Interviewer: The target is a toxin from Propionibacteriaceae, possibly one domain of it.

Target sequence: MSVTFTHSAGRHGVSEQDAIWAIEHALLAKPSFQRSRLPDMPDPSLFVGPDTSGRIIEVMAVRTDDDLIIFHAMRARPQFVDQIRTPRKGAHR

Starting binder: MFAELFLKLGLSYKAFQRILLIYYLNLWSEAEGDEKKQAKIEKQYEKESKAMKKIYEKKEKAAQ

Modelled complex:
């Protein structure tokens, strides 16, 4: 699987390696965290997890047939950290 | 228009979809914290995406 790391994903100093790490080790994963208003627009996914230094970051991505497009990454905002207490939907998959 | 240019270049619907999506994802993320601007970006993406779909559907039918 290819990963595309956009210019905007780097705006807050999170590296591609750290963003991928957080996705792979996500403590919270929402495959469709924001409803698409368009029938053919992919829903963005939210991942909250540690970077390689253990800091909690949030990563937003869109999955296509060919790759995962990471378009947003930053230190996790408190509202998303608080959601970690909710059982992860993808934990049993 | 973007779609007409992309058809001239021989880009597939899938390739154009991807280019348009990445363009608007960057704009949306860069507008973080400005809900009004983000909403405008979403609307523009909607318009371009619908226009693109119509043009490619018309071309596909004409080729049959």
């Amino acid at each position: 699987m290819s990963v595309t790391f956009t210019h905007s994903a780097g705006r807050h100093g999170v590296s591609e390696q750290d963003a991928i790490w957080a996705i792979e080790h996500a403590l919270l994963a929402k495959p469709s965290f924001q409803r698409s208003r368009l029938p053919d627009m992919p829903d963005p996914s939210l991942f909250v997890g540690p970077d390689t230094s253990g800091r909690i970051i949030e990563v937003m991505a869109v999955r296509t047939d060919d790759d995962l497009i990471i378009f947003h990454a930053m230190r996790a905002r408190p509202q998303f950290v608080d959601q970690i207490r909710t059982p992860r939907k993808g934990a049993h998959r | 228009m973007f779609a007409e240019l992309f058809l001239k270049l021989g880009l597939s619907y899938k390739a154009f979809q991807r280019i348009l999506l990445i363009y608007y994802l960057n704009l949306w993320s860069e507008a973080e914290g400005d809900e009004k601007k983000q909403a405008k970006i979403e609307k523009q993406y909607e318009k371009e995406s619908k226009a693109m779909k119509k043009i490619y559907e018309k071309k596909e039918k004409a080729a049959q």

Designer: The structures and effects on binding are predictions and may be mistaken.

Interviewer: Take R to K at position 18 and M to L at position 52 of the binder.

Designer: In helix 2, R18 hydrogen-bonds to target T4 and forms a salt bridge with target D67; M52, in helix 3, has no stable target contact. The mutant is inferior by the score and has no reliable pose. Lysine may be unable to serve both of arginine's partners.

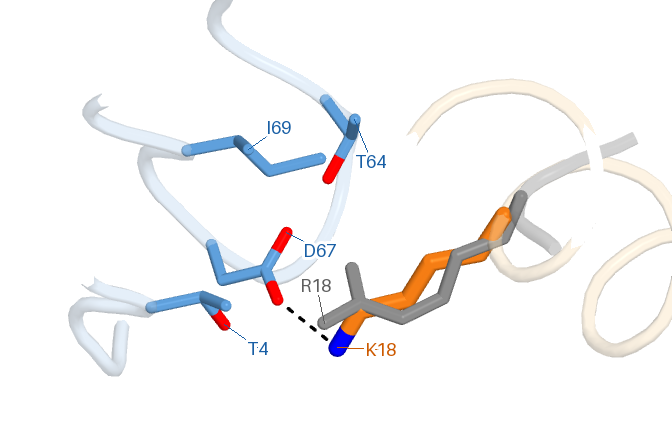
R to K at position 18 near target T4 and D67, with old side chains gray, new ones orange and target residues blue. Only one of the repeated predictions is pictured each time, with dashes for its possible hydrogen bonds; the text follows the consensus of the predictions, so the two can differ.

Interviewer: What about L to F at position 20 and Y to F at position 45?

Designer: L20, in helix 2, makes no lasting contact; Y45, in helix 3, rests on target L38 and M41. This mutant is superior by the score and becomes the working design. F45 only grazes target L38, but F20 and binder Y24 now pack against it, plausibly covering this hydrophobic residue better.

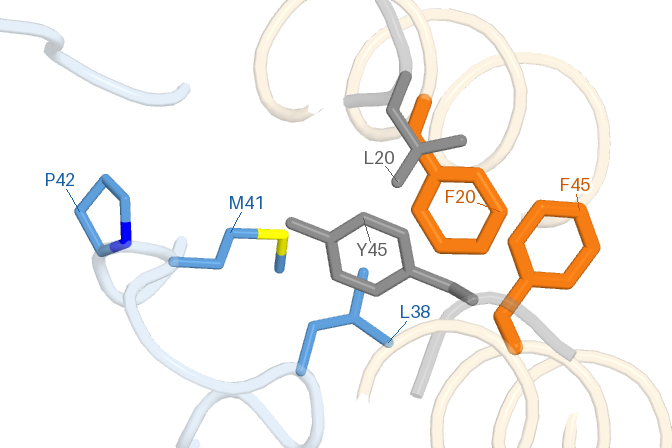
L to F at position 20 and Y to F at position 45, with target L38 and M41.

Interviewer: And I to W at position 22, L to Q at position 25, E to D at position 42 and E to K at position 46?

Designer: In helix 2, I22 touches target I69, and L25 target V62 and F71. Both glutamates, in helix 3, pair with target R37. By the score this is far inferior, with no dependable pose. Crowding, buried polarity and charge repulsion could each contribute.

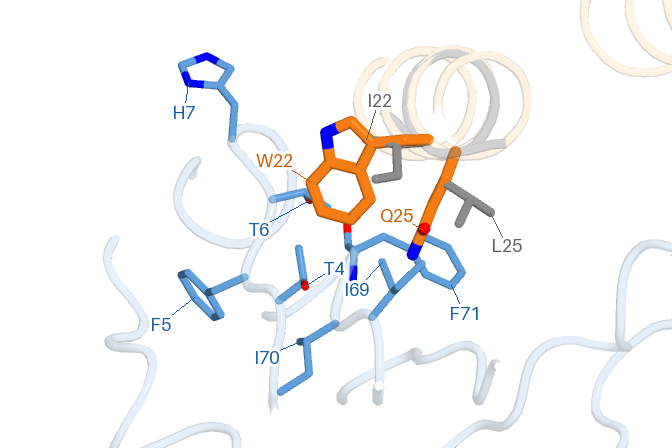
I to W at position 22 and L to Q at position 25, overlaid on the earlier pose near target I69 and F71.

Interviewer: Try K to R at position 40 and S to A at position 49.

Designer: Both are in helix 3, where K40 has no regular partner and S49 meets target P39. The pair is superior by the score and joins the working design. R40 remains unengaged, A49 keeps the proline contact, and binder K53 gains one. Alanine may suit both the helix and that nonpolar ring, though its effect isn't isolated.

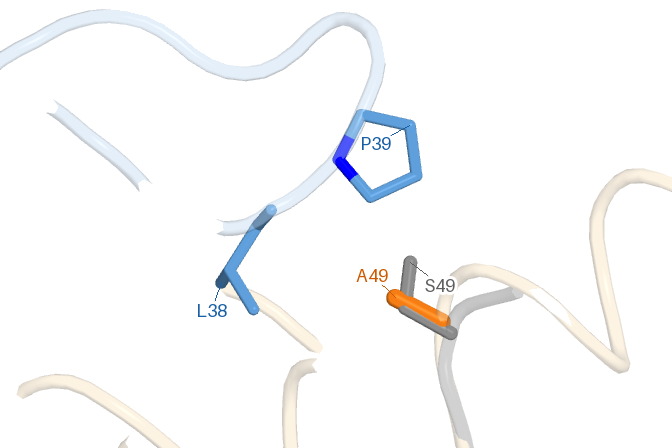
S to A at position 49, with target L38 and P39.

Interviewer: How about Y to F at position 23 and S to D at position 29?

Designer: In helix 2, Y23 lacks a steady contact, while S29 hydrogen-bonds to target H72 and the backbone of target F71. The result is about level by the score, so the working design stays. D29 gains a salt bridge with target R11 but gives up that backbone bond, perhaps an even trade.

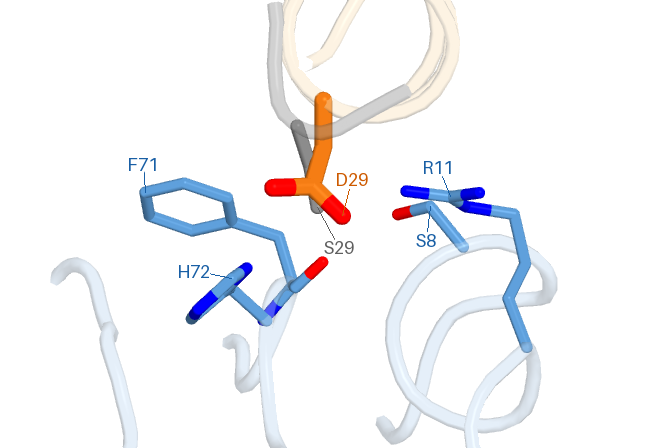
S to D at position 29, with target R11, F71 and H72.

Interviewer: Consider F to Y at position 16, R to M at position 18, F to M at position 20 and L to Q at position 25.

Designer: F16, in helix 2, has no stable partner. R18 holds target T4 and D67, F20 target L38 and M41, and L25 target V62 and F71. The mutant is far inferior by the score, its placement uncertain. It probably sacrifices a charge pair and hydrophobic packing together.

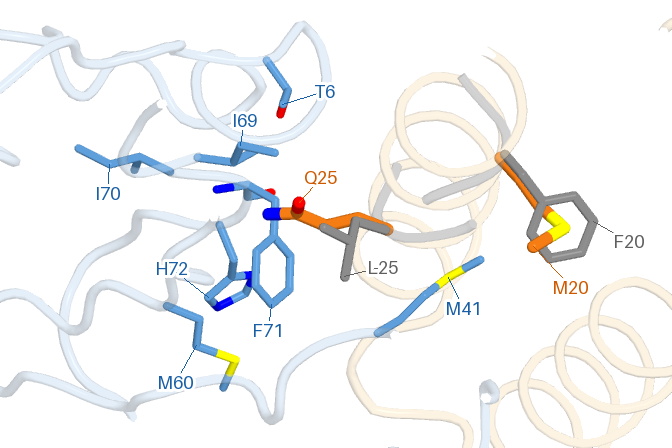
F to M at position 20 and L to Q at position 25, overlaid on the earlier pose near target M41 and F71.

Interviewer: What of F to M at position 20, S to D at position 29, F to V at position 45 and K to A at position 58?

Designer: F20 covers target L38 and M41, S29 bonds to target F71 and H72, and F45 grazes target L38. K58, in helix 3, has no regular contact. By the score, the combination is inferior. D29 again pairs with target R11, but M20 retains only target L38, which binder Y24 leaves. V45 touches that leucine, yet losing two rings may weaken the patch.

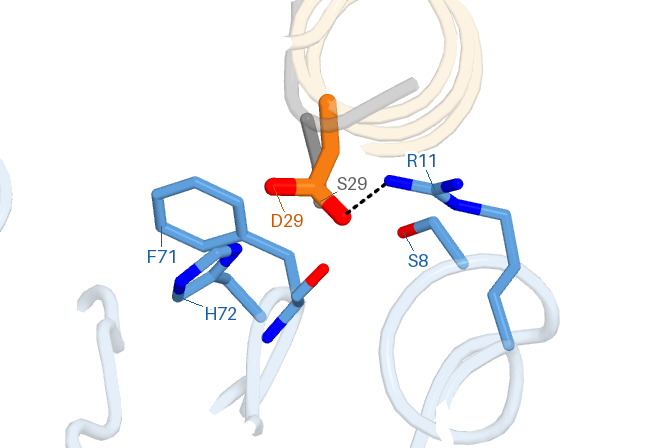
S to D at position 29, with target S8, R11 and H72.

Interviewer: Take Q to L at position 17, F to D at position 20, W to F at position 28 and A to L at position 49.

Designer: In helix 2, Q17 bonds to the backbone of target D40, F20 covers target L38 and M41, and W28 lies on target M60 and F71. A49 meets target P39. This is far inferior by the score, without a trustworthy pose. Aspartate against hydrophobic residues is one suspect among several.

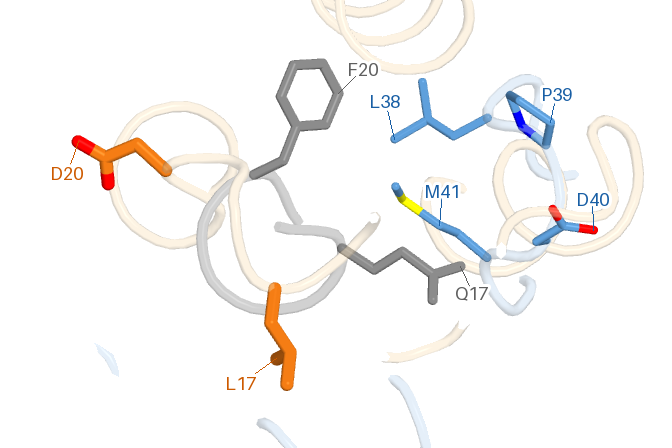
Q to L at position 17 and F to D at position 20, overlaid on the earlier pose near target L38, D40 and M41.

Interviewer: And Y to D at position 13, F to I at position 16, E to L at position 42 and K to M at position 53?

Designer: Y13, in helix 2, hydrogen-bonds to target D40, and K53 forms a salt bridge with it. E42 engages target Q34 and R37; F16 is unengaged. The mutant comes out far inferior by the score. L42 finds target F33, but D13 and M53 lose their contacts, likely leaving the target's acidic loop poorly held.

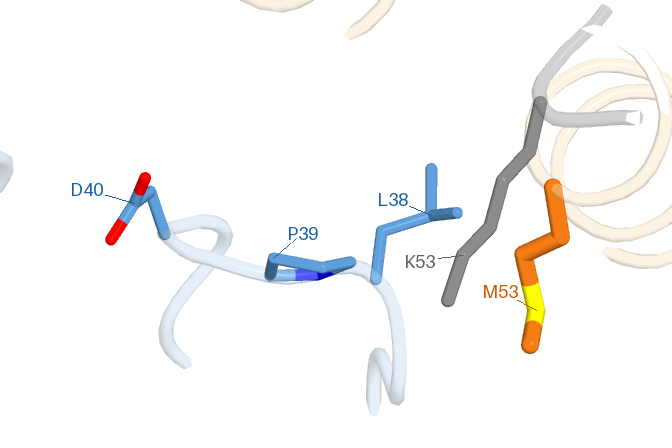
K to M at position 53, with target P39 and D40.

Interviewer: What about L to F at position 21 and K to L at position 43?

Designer: L21, in helix 2, touches target M41; K43, in helix 3, skims target R37. The mutant is roughly equal by the score and isn't kept. F21 adds target L38 and D40, but binder Q17 and N26 lose hydrogen bonds, possibly cancelling the gain.

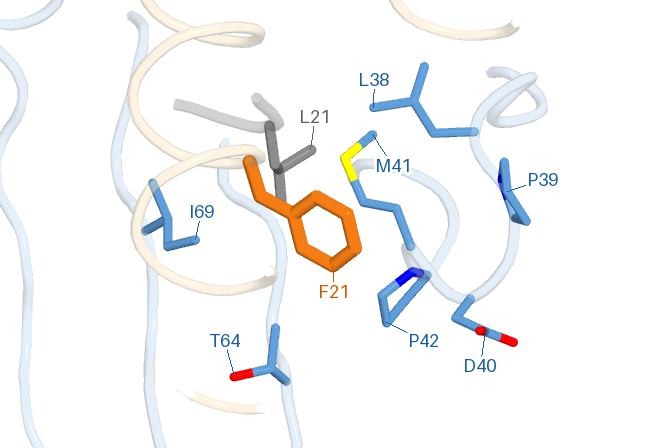
L to F at position 21, with target L38, D40 and M41.

Interviewer: Try R to K at position 18 and A to G at position 49.

Designer: R18 links target T4 and D67, and A49 sits against target P39. By the score this pair is inferior. K18 keeps the salt bridge without the hydrogen bond, and G49 hardly reaches the proline. Either loss could matter.

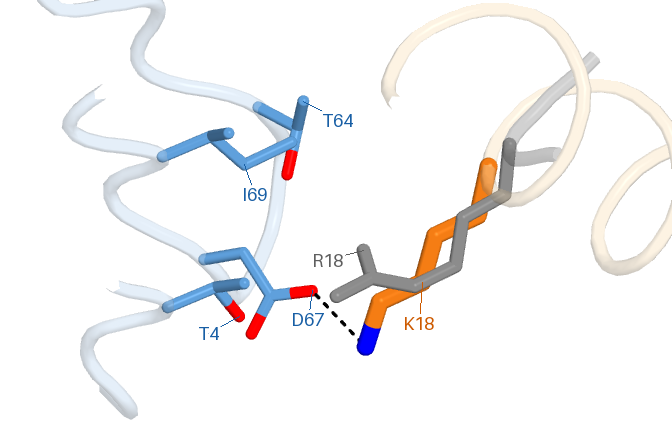
R to K at position 18, with target T4 and D67.

Interviewer: How about F to Y at position 45 and A to S at position 49?

Designer: F45 brushes target L38, and A49 contacts target P39. Restoring these starting residues is far inferior by the score. Both now touch target L38, while binder F20 and Y24 lose it, suggesting that helix 3 displaces more useful packing.

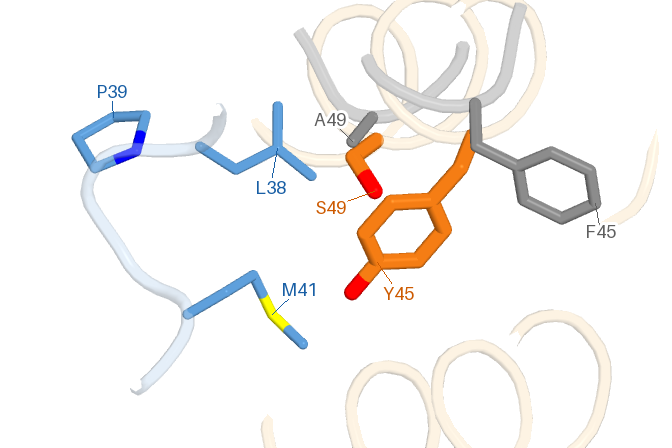
F to Y at position 45 and A to S at position 49, with target L38, P39 and M41.

Interviewer: And Y to M at position 13 with A to M at position 49?

Designer: Y13 bonds to target D40, and A49 meets target P39. This one is inferior by the score. Neither methionine finds a lasting partner, and binder F20 and Y24 again leave target L38. Methionine lacks tyrosine's hydroxyl and may be too long beside the proline.

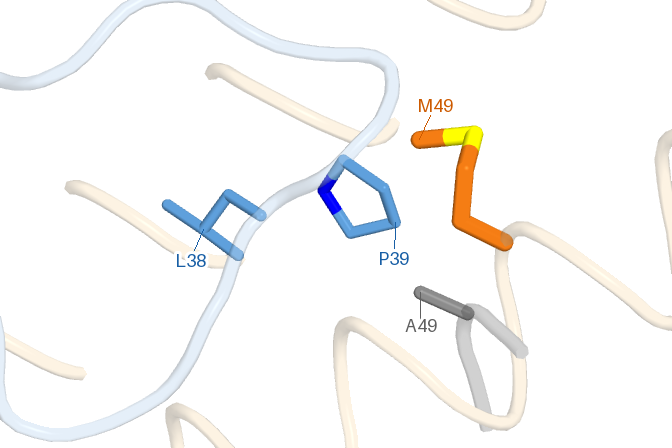
A to M at position 49, with target L38 and P39.

Interviewer: Consider E to F at position 30 and F to R at position 45.

Designer: E30, in helix 2, leans on target R11, and F45 grazes target L38. The mutant is far inferior by the score. F30 adds target H7 and S8, but R45 makes only glancing contacts, and binder F20, Y24 and A49 lose their packing on target L38 and P39. A charge may disrupt that nonpolar patch.

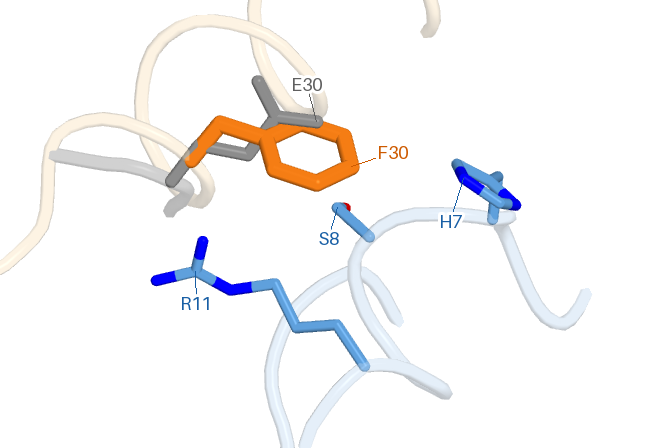
E to F at position 30, with target H7, S8 and R11.

Interviewer: Take Q to N at position 17, L to M at position 21, G to N at position 33 and E to S at position 42.

Designer: Q17 bonds to the backbone of target D40 and, like L21, touches target M41. G33, in a loop, skims target R77; E42 engages target Q34 and R37. The set is superior by the score and becomes the working design. N17 keeps the backbone bond, while N33 and S42 make only light contact. M21, Y24 and L25 of the binder now surround target M41, which may outweigh the lost salt bridge.

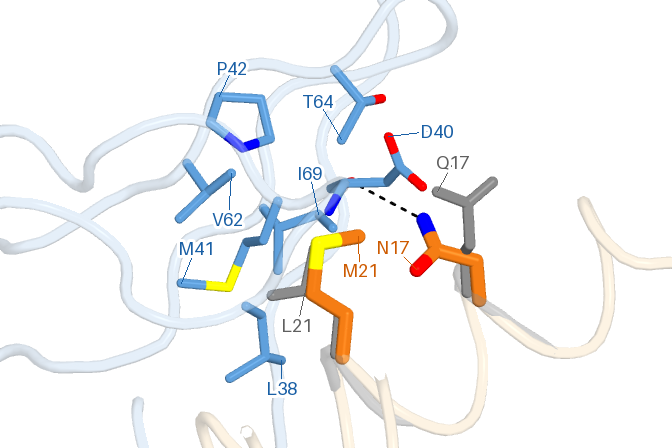
Q to N at position 17 and L to M at position 21, with target D40 and M41.

Interviewer: What of L to W at position 25 and E to H at position 32?

Designer: L25 nestles among target M41, V62 and F71. E32, in the loop, pairs with target R11 and hydrogen-bonds to target H12. By the score, the mutant is far inferior. W25 shifts toward target Q34, S36 and P44, apparently too large for leucine's place, and H32 loses both those polar links.

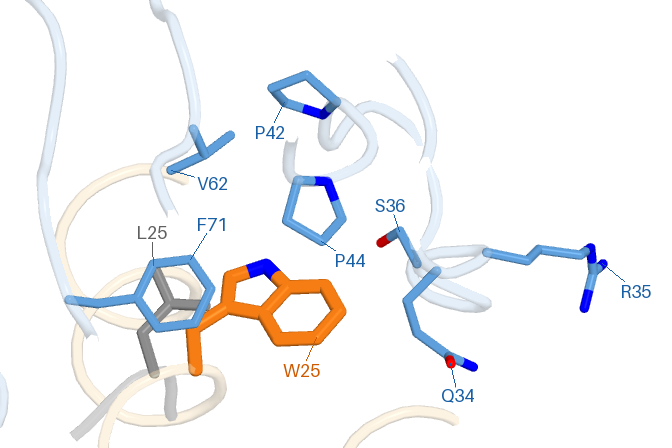
L to W at position 25, with target Q34, S36, V62 and F71.

Interviewer: And Y to V at position 24, S to K at position 29, E to Q at position 30 and A to M at position 49?

Designer: Y24, in helix 2, covers target L38 and M41. S29 bonds to target F71 and H72, E30 touches target R11, and A49 target P39. This is far inferior by the score, with no convincing pose. Valine offers less surface, and lysine may be repelled by target R11.

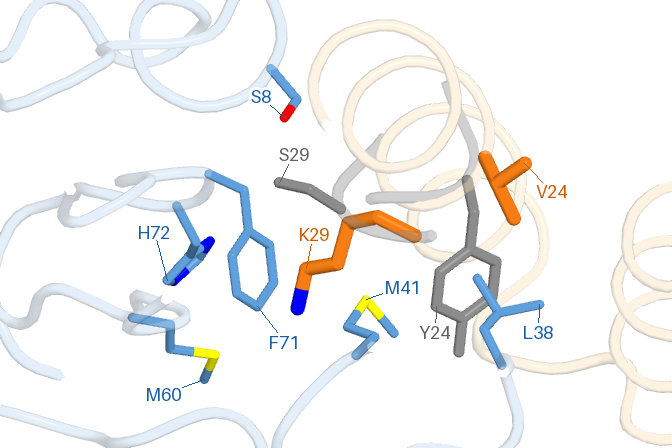
Y to V at position 24 and S to K at position 29, overlaid on the earlier pose near target L38, M41 and H72.

Interviewer: Which design is best overall, and what does this target want?

Designer: The working design carrying F20, F45, R40, A49, N17, M21, N33 and S42 is far superior to the start by the score, with a confidently predicted interface.

Final binder: MFAELFLKLGLSYKAFNRIFMIYYLNLWSEAENDEKKQARISKQFEKEAKAMKKIYEKKEKAAQ

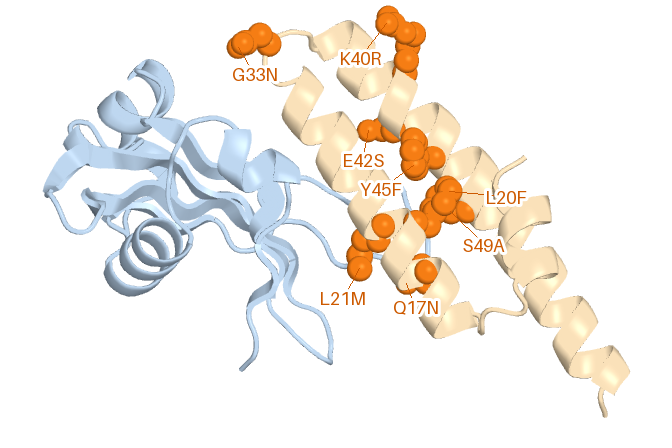
The final complex, target pale blue and binder pale orange, with side chains that differ from the start as orange spheres.

Designer: The predictions favor a hydrophobic face on helix 2: F20, M21 and Y24 over target L38 and M41, and I22, L25 and W28 against the target strands bearing I69, V62, M60 and F71. In helix 3, they favor phenylalanine at position 45 and alanine at 49, beside target L38 and P39.

Around this core they favor matched polar groups: R18 for target T4 and D67; Y13, N17 and K53 for target D40; N26 for target T6 and S8; S29 for target H72; and E32 for target R11. They discourage charge at positions 20 and 45, polar or bulky replacements at 25, large side chains at 49, and shortening R18. Because every mutant combines mutations, these individual preferences remain inferences.